Building a minibinder against a recombinase family protein

The binder covers a largely nonpolar patch on a recombinase family protein from Pseudomonadota, made up of helical surface, the edge of a strand and neighboring loops, with charged and polar side chains scattered through it. All structures and binding outcomes here come from computation, not experiment.

Target sequence: MARISYYRCSSDTQSIEAQRAALGGQFDREFSDEGVSGATLAADRPGFAKLLSFIRDGDSLHLYALDRLGRDALDVQATVRKLLEMGVTIDVRGLGVNGGAKVGHSAA

Starting binder: QPPYEPFDIRELIKSNPNAERLAESFIRFFSRMIEEGKVSEEQRKILERNIEDLKELLEEFRQ

Predicted starting complex, target first:
């Protein structure tokens, strides 16, 4: 059972490090998309595509917020459904946590 | 392709071991989409219904 993290930012690489720090855990594998817009569909992002090729039944996916999966409501819903149907569990940090509030407020 | 709304977000969320946190995350995500105003009127109604369904689910967890 692997603990997997995914990070995404559209322009600021410091945002990925802030997301990593906010999640606070040690992960077996990390995937990221740097300089990639949330408007790009999840399967078309290089880092997320690699994640989908790696992740398996019983793994957990850790995200700073759902908007890291994208900014299209239908695409994010479909992506989450696909992961849950694969037997992946999803853990989202949420915006109500202290230092992480700044990252959630970023212009991404 | 089944109707996305009747499929209902509650069933999707409940399959996740940390369903409460995931429900809260979807409420925030959908609310932001509505606030940004980049959704059609039809999409907004769907998102608002999903938000209400998720709030009801949260009430169940907190009883």
């Amino acid at each position: 059972m692997a603990r997997i993290s995914y990070y995404r930012c559209s322009s600021d690489t410091q945002s990925i490090e802030a997301q990593r720090a906010a999640l606070g855990g040690q992960f077996d594998r990390e995937f990221s998309d740097e300089g990639v817009s949330g408007a790009t569909l999840a399967a078309d992002r290089p880092g997320f595509a690699k994640l989908l090729s790696f992740i398996r039944d019983g793994d957990s996916l850790h995200l700073y917020a759902l908007d890291r999966l994208g900014r299209d409501a239908l695409d994010v819903q479909a992506t989450v459904r696909k992961l849950l149907e694969m037997g992946v569990t999803i853990d989202v940090r949420g915006l109500g946590v202290n230092g992480g509030a700044k990252v959630g407020h970023s212009a991404a | 392709q089944p109707p996305y709304e009747p499929f209902d977000i509650r069933e999707l969320i409940k399959s996740n071991p940390n369903a409460e946190r995931l429900a809260e995350s979807f409420i925030r995500f959908f609310s932001r989409m509505i606030e940004e105003g980049k959704v059609s009127e039809e999409q907004r109604k769907i998102l608002e219904r999903n938000i209400e369904d998720l709030k009801e689910l949260l009430e169940e967890f907190r009883q």

The binder's second helix lies against the target's Leu66, Ala73, Val80 and Val92, while its first helix and adjoining loops reach Arg81, Leu84 and Ile90. Below, residues numbered up to 63 are the binder's, and higher numbers are the target's. Each candidate is made from, and compared with, the incumbent, the best design so far.

What do S25G and M33A do in the second helix? The candidate is predicted to bind more weakly. Ser25 rests on the target's Leu66 and Val92, and Met33 on Arg71 and Ala73, whereas the smaller residues only graze Leu66 and Ala73. Lost packing is a likely cause, and glycine may also loosen the helix.

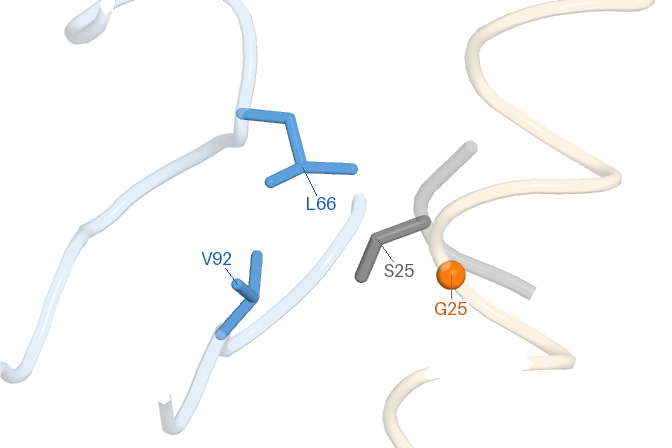
S25G beside the target's Leu66 and Val92, with the old side chain gray, the new one orange and target residues blue. Here and below, any dashes link polar atoms that lie close in one sampled model; some don't hold up in repeat predictions, and the text doesn't count them.

How does the binder take F7H with E36K? Predicted binding is about the same. Loop residue Phe7 lies against the target's Arg81, while His7 finds no steady partner, and position 36 has none either way. A new salt bridge from Asp8 to Arg81 may offset the loss. The incumbent stays.

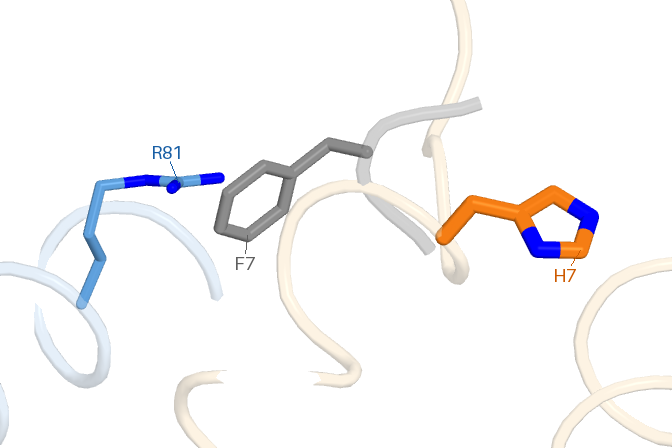
F7H near the target's Arg81.

What about S25A with F30W, both in the second helix? Predicted binding hardly changes, so neither is kept. Ala25 touches the target's Leu66 and Val92 just as serine does. Trp30 retains the contact of Phe30 with Gln77 but loses Ala73, so the larger ring reaches nothing new.

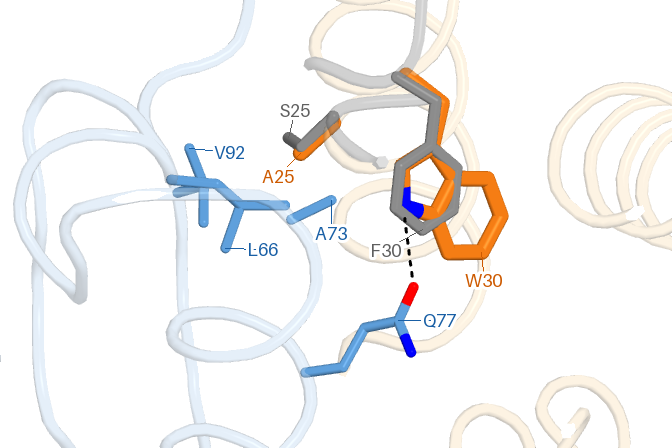
S25A and F30W with the target's Leu66, Ala73, Gln77 and Val92.

Where do F29S and N50L lead? To far weaker predicted binding, with no reliable placement of the binder. In the incumbent, Phe29 nestles among the target's Leu66, Asp67, Ala73 and Val76, while Asn50 in the third helix only brushes Gln77. Trading that well-packed ring for a small polar group is the likelier culprit.

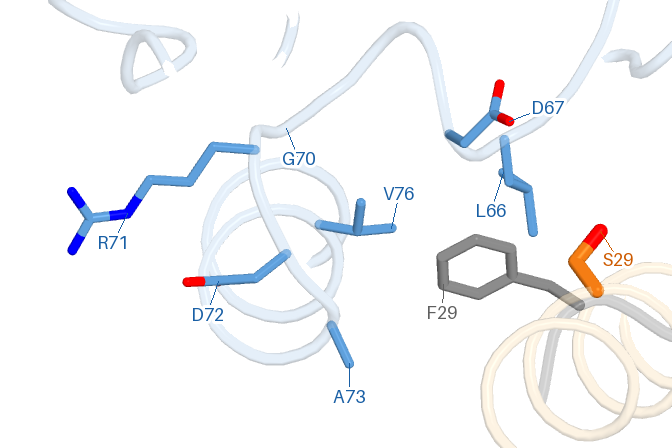
F29S among the target's Leu66, Asp67, Ala73 and Val76.

And L12F together with F29D? This candidate is predicted to bind far more weakly, and its position on the target is again uncertain. Aspartate would put a negative charge on a mostly nonpolar spot near the target's Asp67. The replacement of first-helix Leu12, which lies on Arg81 and Leu84, cannot be judged separately.

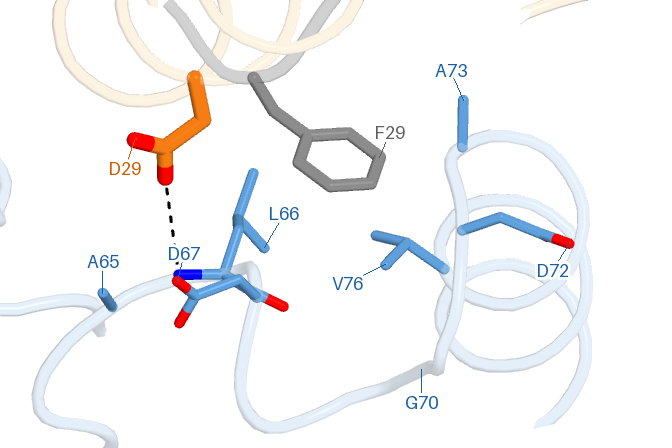
F29D with the target's Leu66, Asp67, Ala73 and Val76.

What comes of R21N and N50Q? Predicted binding is stronger, and the candidate becomes the incumbent. In the second helix, Arg21 only skims the target's Asp91, Val92 and Arg93, but Asn21 packs against Val92 and hydrogen-bonds to its backbone. Gln50, one carbon longer than asparagine, hydrogen-bonds to Gln77, and Leu22 now meets Leu66. Either well-placed amide could be helping.

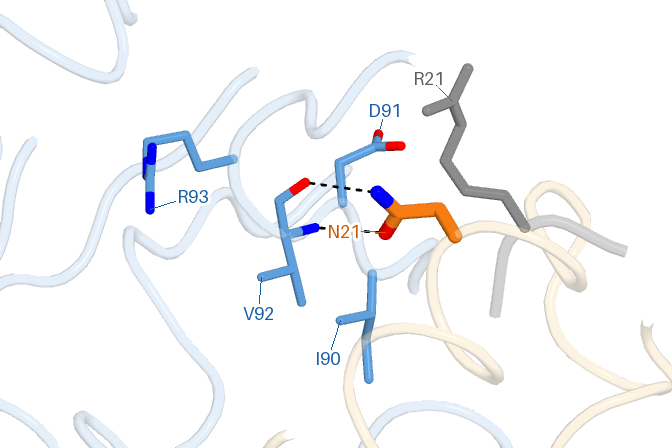
R21N beside the target's Asp91, Val92 and Arg93.

How do two tryptophans, P3W and F29W, fare? The binder is predicted to bind more weakly. Trp3 gives the opening loop new contacts with the target's Ala73 and Leu74. Trp29, however, keeps most of phenylalanine's partners while losing Asp67, and Leu22 leaves Leu66. The bigger ring may fit this spot less well.

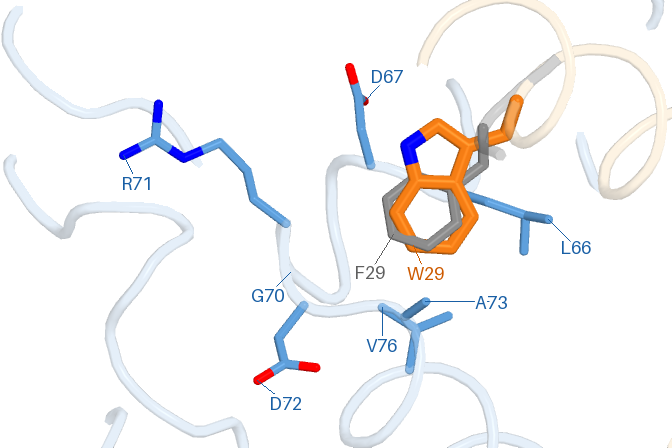
F29W among the target's Leu66, Asp67, Arg71, Ala73 and Val76.

What follows from L22M and S25Q in the second helix? Weaker binding is predicted. Met22 lies on the target's Ile90 instead of Leu66. Gln25 keeps serine's contacts and adds a hydrogen bond to the Gly94 backbone, but Asn21 loses its packing on Val92 and Arg28 loses Leu95. The longer side chains may unsettle their neighbors.

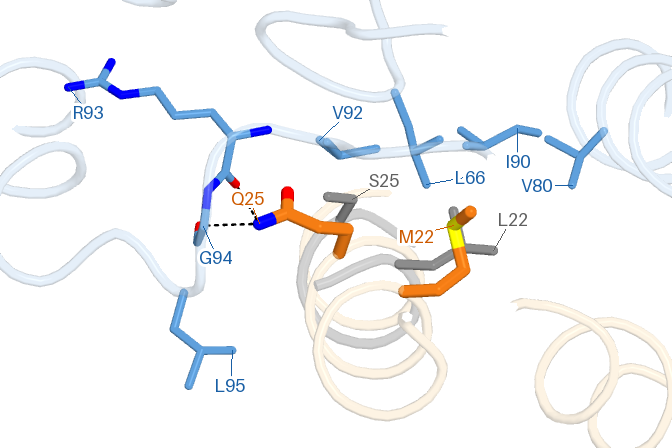
S25Q and L22M with the target's Leu66, Ile90, Val92 and Gly94.

What is the effect of N21F with Q50N? Predicted binding weakens. Phe21 reaches the target's Leu95, but its ring cannot make asparagine's hydrogen bond to the Val92 backbone. Since Asn50 still bonds to Gln77, position 21 is the likelier source of the drop.

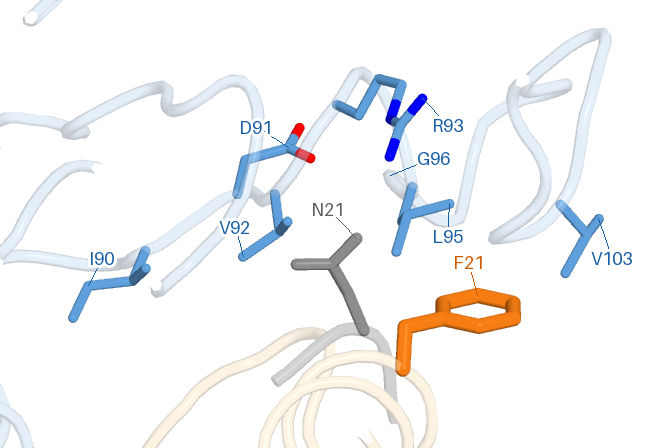
N21F near the target's Val92 and Leu95.

How do the loop replacements P3A and N16M turn out? The candidate is predicted to bind more weakly. Position 3 has no steady partner before or after. Met16 still touches the target's Leu84 but lacks the hydrogen bond of Asn16 to the Ile90 backbone, and Pro17 leaves Thr89. Asn18 picks up a bond to Ile90, apparently without making up the difference.

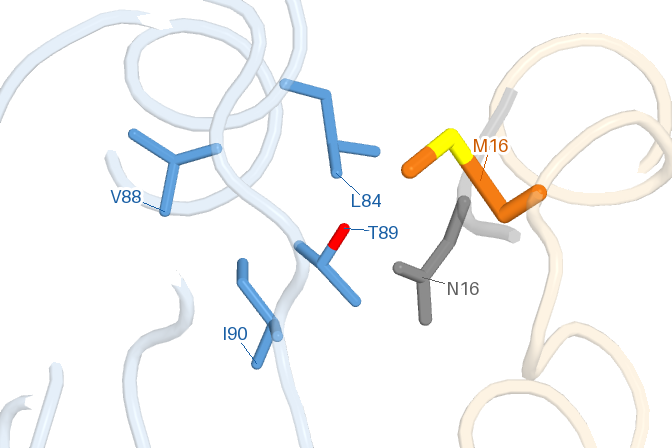
N16M beside the target's Leu84, Thr89 and Ile90.

What if N21F comes with E24R? Predicted binding is weaker here too. Position 24 makes no lasting contact with either charge, and Phe21 exchanges the bond to the target's Val92 for packing on Leu95 and Gly96. Both Phe21 candidates also part Leu22 from Leu66, suggesting that the small amide seats the helix better.

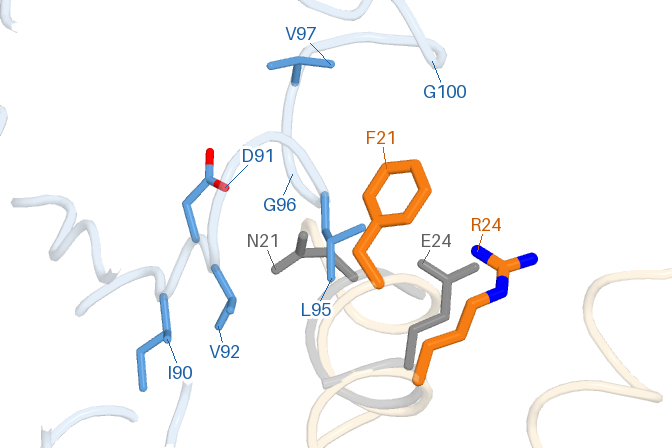
N21F and E24R with the target's Val92, Leu95 and Gly96.

What happens with S25F and M33E? Predicted binding is far weaker, and the binder shifts on the target. Phe25 still touches Leu66 and Val92, and Glu33 adds a hydrogen bond to the Ala73 backbone, but Asn21 loses Val92 altogether. A ring at 25 may wedge the helix away, though the new charge at 33 could share the blame.

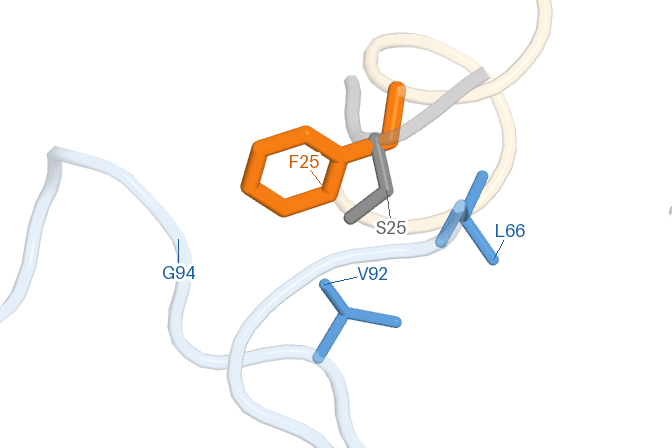
S25F with the target's Leu66, Val92 and Gly94.

How does I13V combine with S25A? The candidate is predicted to bind more tightly and takes over as incumbent. The replaced residues' contacts do not explain it: position 13 in the first helix has no steady partner, and Ala25 keeps the target's Leu66 and Val92. Elsewhere, Leu12 gains Gln77 and Arg28 bonds to the Arg93 backbone. Alanine suits helices and nonpolar neighbors, but it brought no predicted gain alongside F30W, so credit is uncertain.

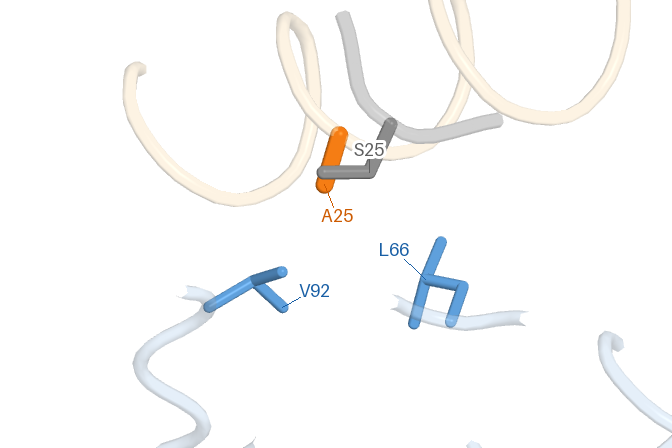
S25A beside the target's Leu66 and Val92.

What do L12Q and E24W bring? Predicted binding becomes weaker. Leu12 spans the target's Gln77, Val80, Arg81 and Leu84; Gln12 bonds to the Gln77 backbone but lets go of Leu84. Trp24 merely brushes Leu95, and Arg28 loses its bond to Arg93. A nonpolar residue probably serves position 12 better.

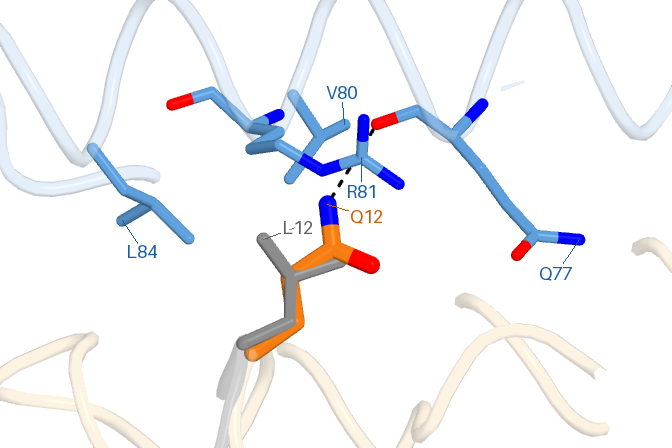
L12Q among the target's Gln77, Val80, Arg81 and Leu84.

What about Y4F and E5S in the opening loop? Predicted binding holds level, and the incumbent stays. Phe4 loses tyrosine's contact with the target's Leu74, and position 5 has no steady partner in either form. This stretch seems to contribute little.

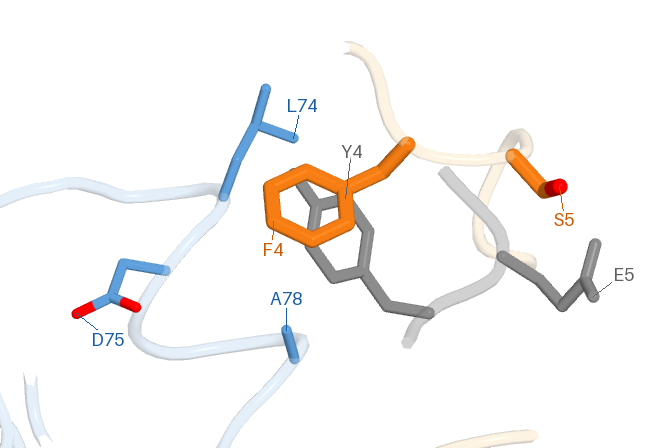
Y4F and E5S near the target's Leu74, with the old binder laid onto the new pose.

How do Y4H and F29I compare? They leave predicted binding about unchanged and are not adopted. His4 also gives up the target's Leu74. Ile29 holds Leu66, Asp67 and Val76, while Phe30 picks up the Ala73 contact it drops. Position 29 apparently needs nonpolar bulk, though not necessarily a ring.

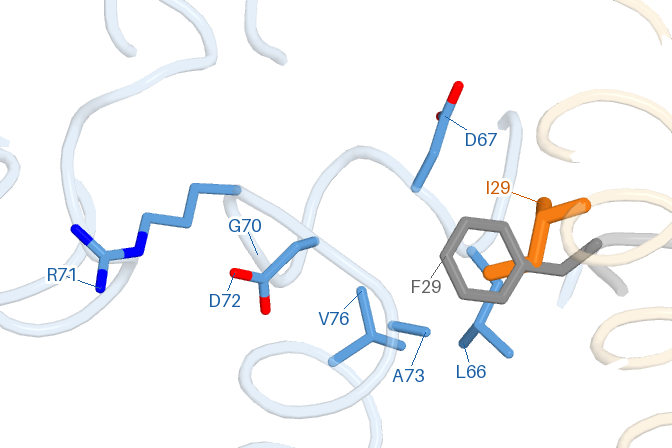
F29I among the target's Leu66, Asp67, Ala73 and Val76.

What results from S15M and Q43E? Tighter binding is predicted, making this the incumbent. In the first helix, Ser15 scarcely reaches the target's Leu84, whereas the long, nonpolar Met15 lies against both Leu84 and Glu85. Position 43 in the third helix has no steady contact either way, so methionine is the more plausible contributor.

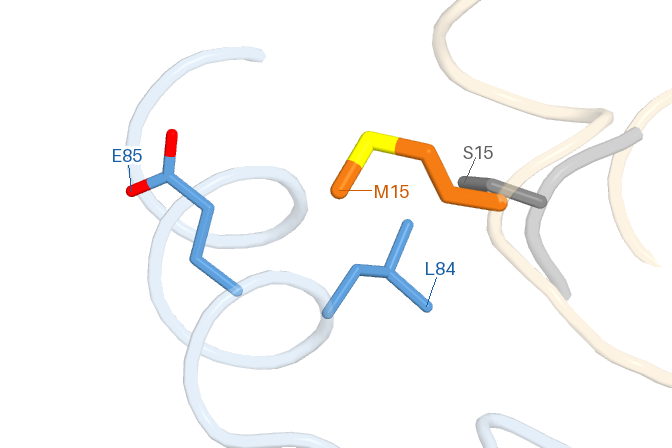
S15M beside the target's Leu84 and Glu85.

And A25R with F29Q? The candidate is predicted to bind far more weakly. Arg25 keeps alanine's partners and bonds to the backbone of the target's Arg93 and Gly94. Gln29 bonds to the Gly70 backbone but retains only Leu66 from phenylalanine's packing. The added hydrogen bonds seem a poor exchange for that nonpolar contact.

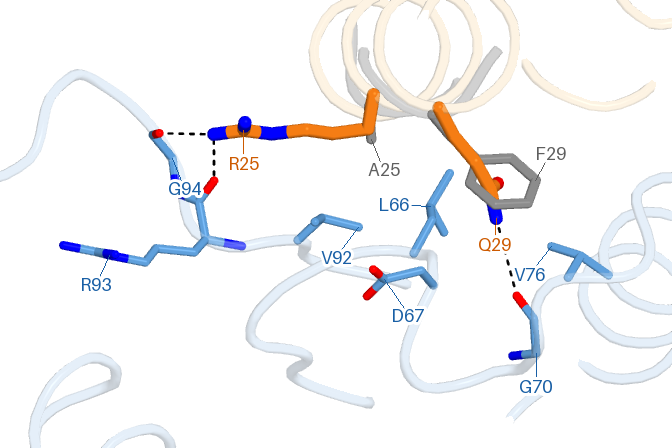
F29Q and A25R with the target's Leu66, Gly70, Val76, Arg93 and Gly94.

The best design overall carries I13V, S15M, R21N, S25A, Q43E and N50Q. It has a confidently modeled interface and is predicted to bind far more tightly than the starting binder.

Final binder: QPPYEPFDIRELVKMNPNAENLAEAFIRFFSRMIEEGKVSEEERKILERQIEDLKELLEEFRQ

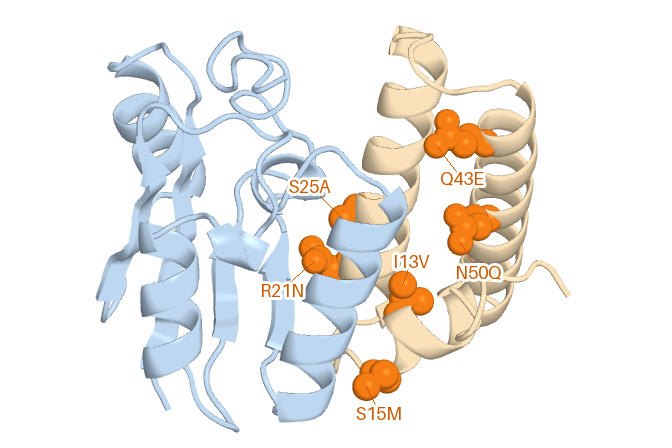
The final complex, with the target pale blue, the binder pale orange and side chains that differ from the start as orange spheres.

So what does this target want from a binder? The predictions favor a nonpolar core on the target's Leu66, Ala73, Val76 and Val80, supplied by Leu22, Phe26, Met33 and especially position 29, where phenylalanine or isoleucine serves. They favor a small residue such as Ala25 against Leu66 and Val92, and nonpolar Leu12 and Met15 over Leu84. Around that core, they favor Asn16 and Asn21 bonding to the backbone of the target's Ile90 and Val92, and an amide at 50 facing Gln77.

Because replacements come in pairs, the warnings are inferences. The predictions argue against polar or charged residues at 29, and less strongly against tryptophan there. They also disfavor glycine or large side chains at 25, glutamine at 12, and nonpolar substitutes for Asn16 or Asn21. Extra hydrogen bonds do not appear to pay when they cost packing.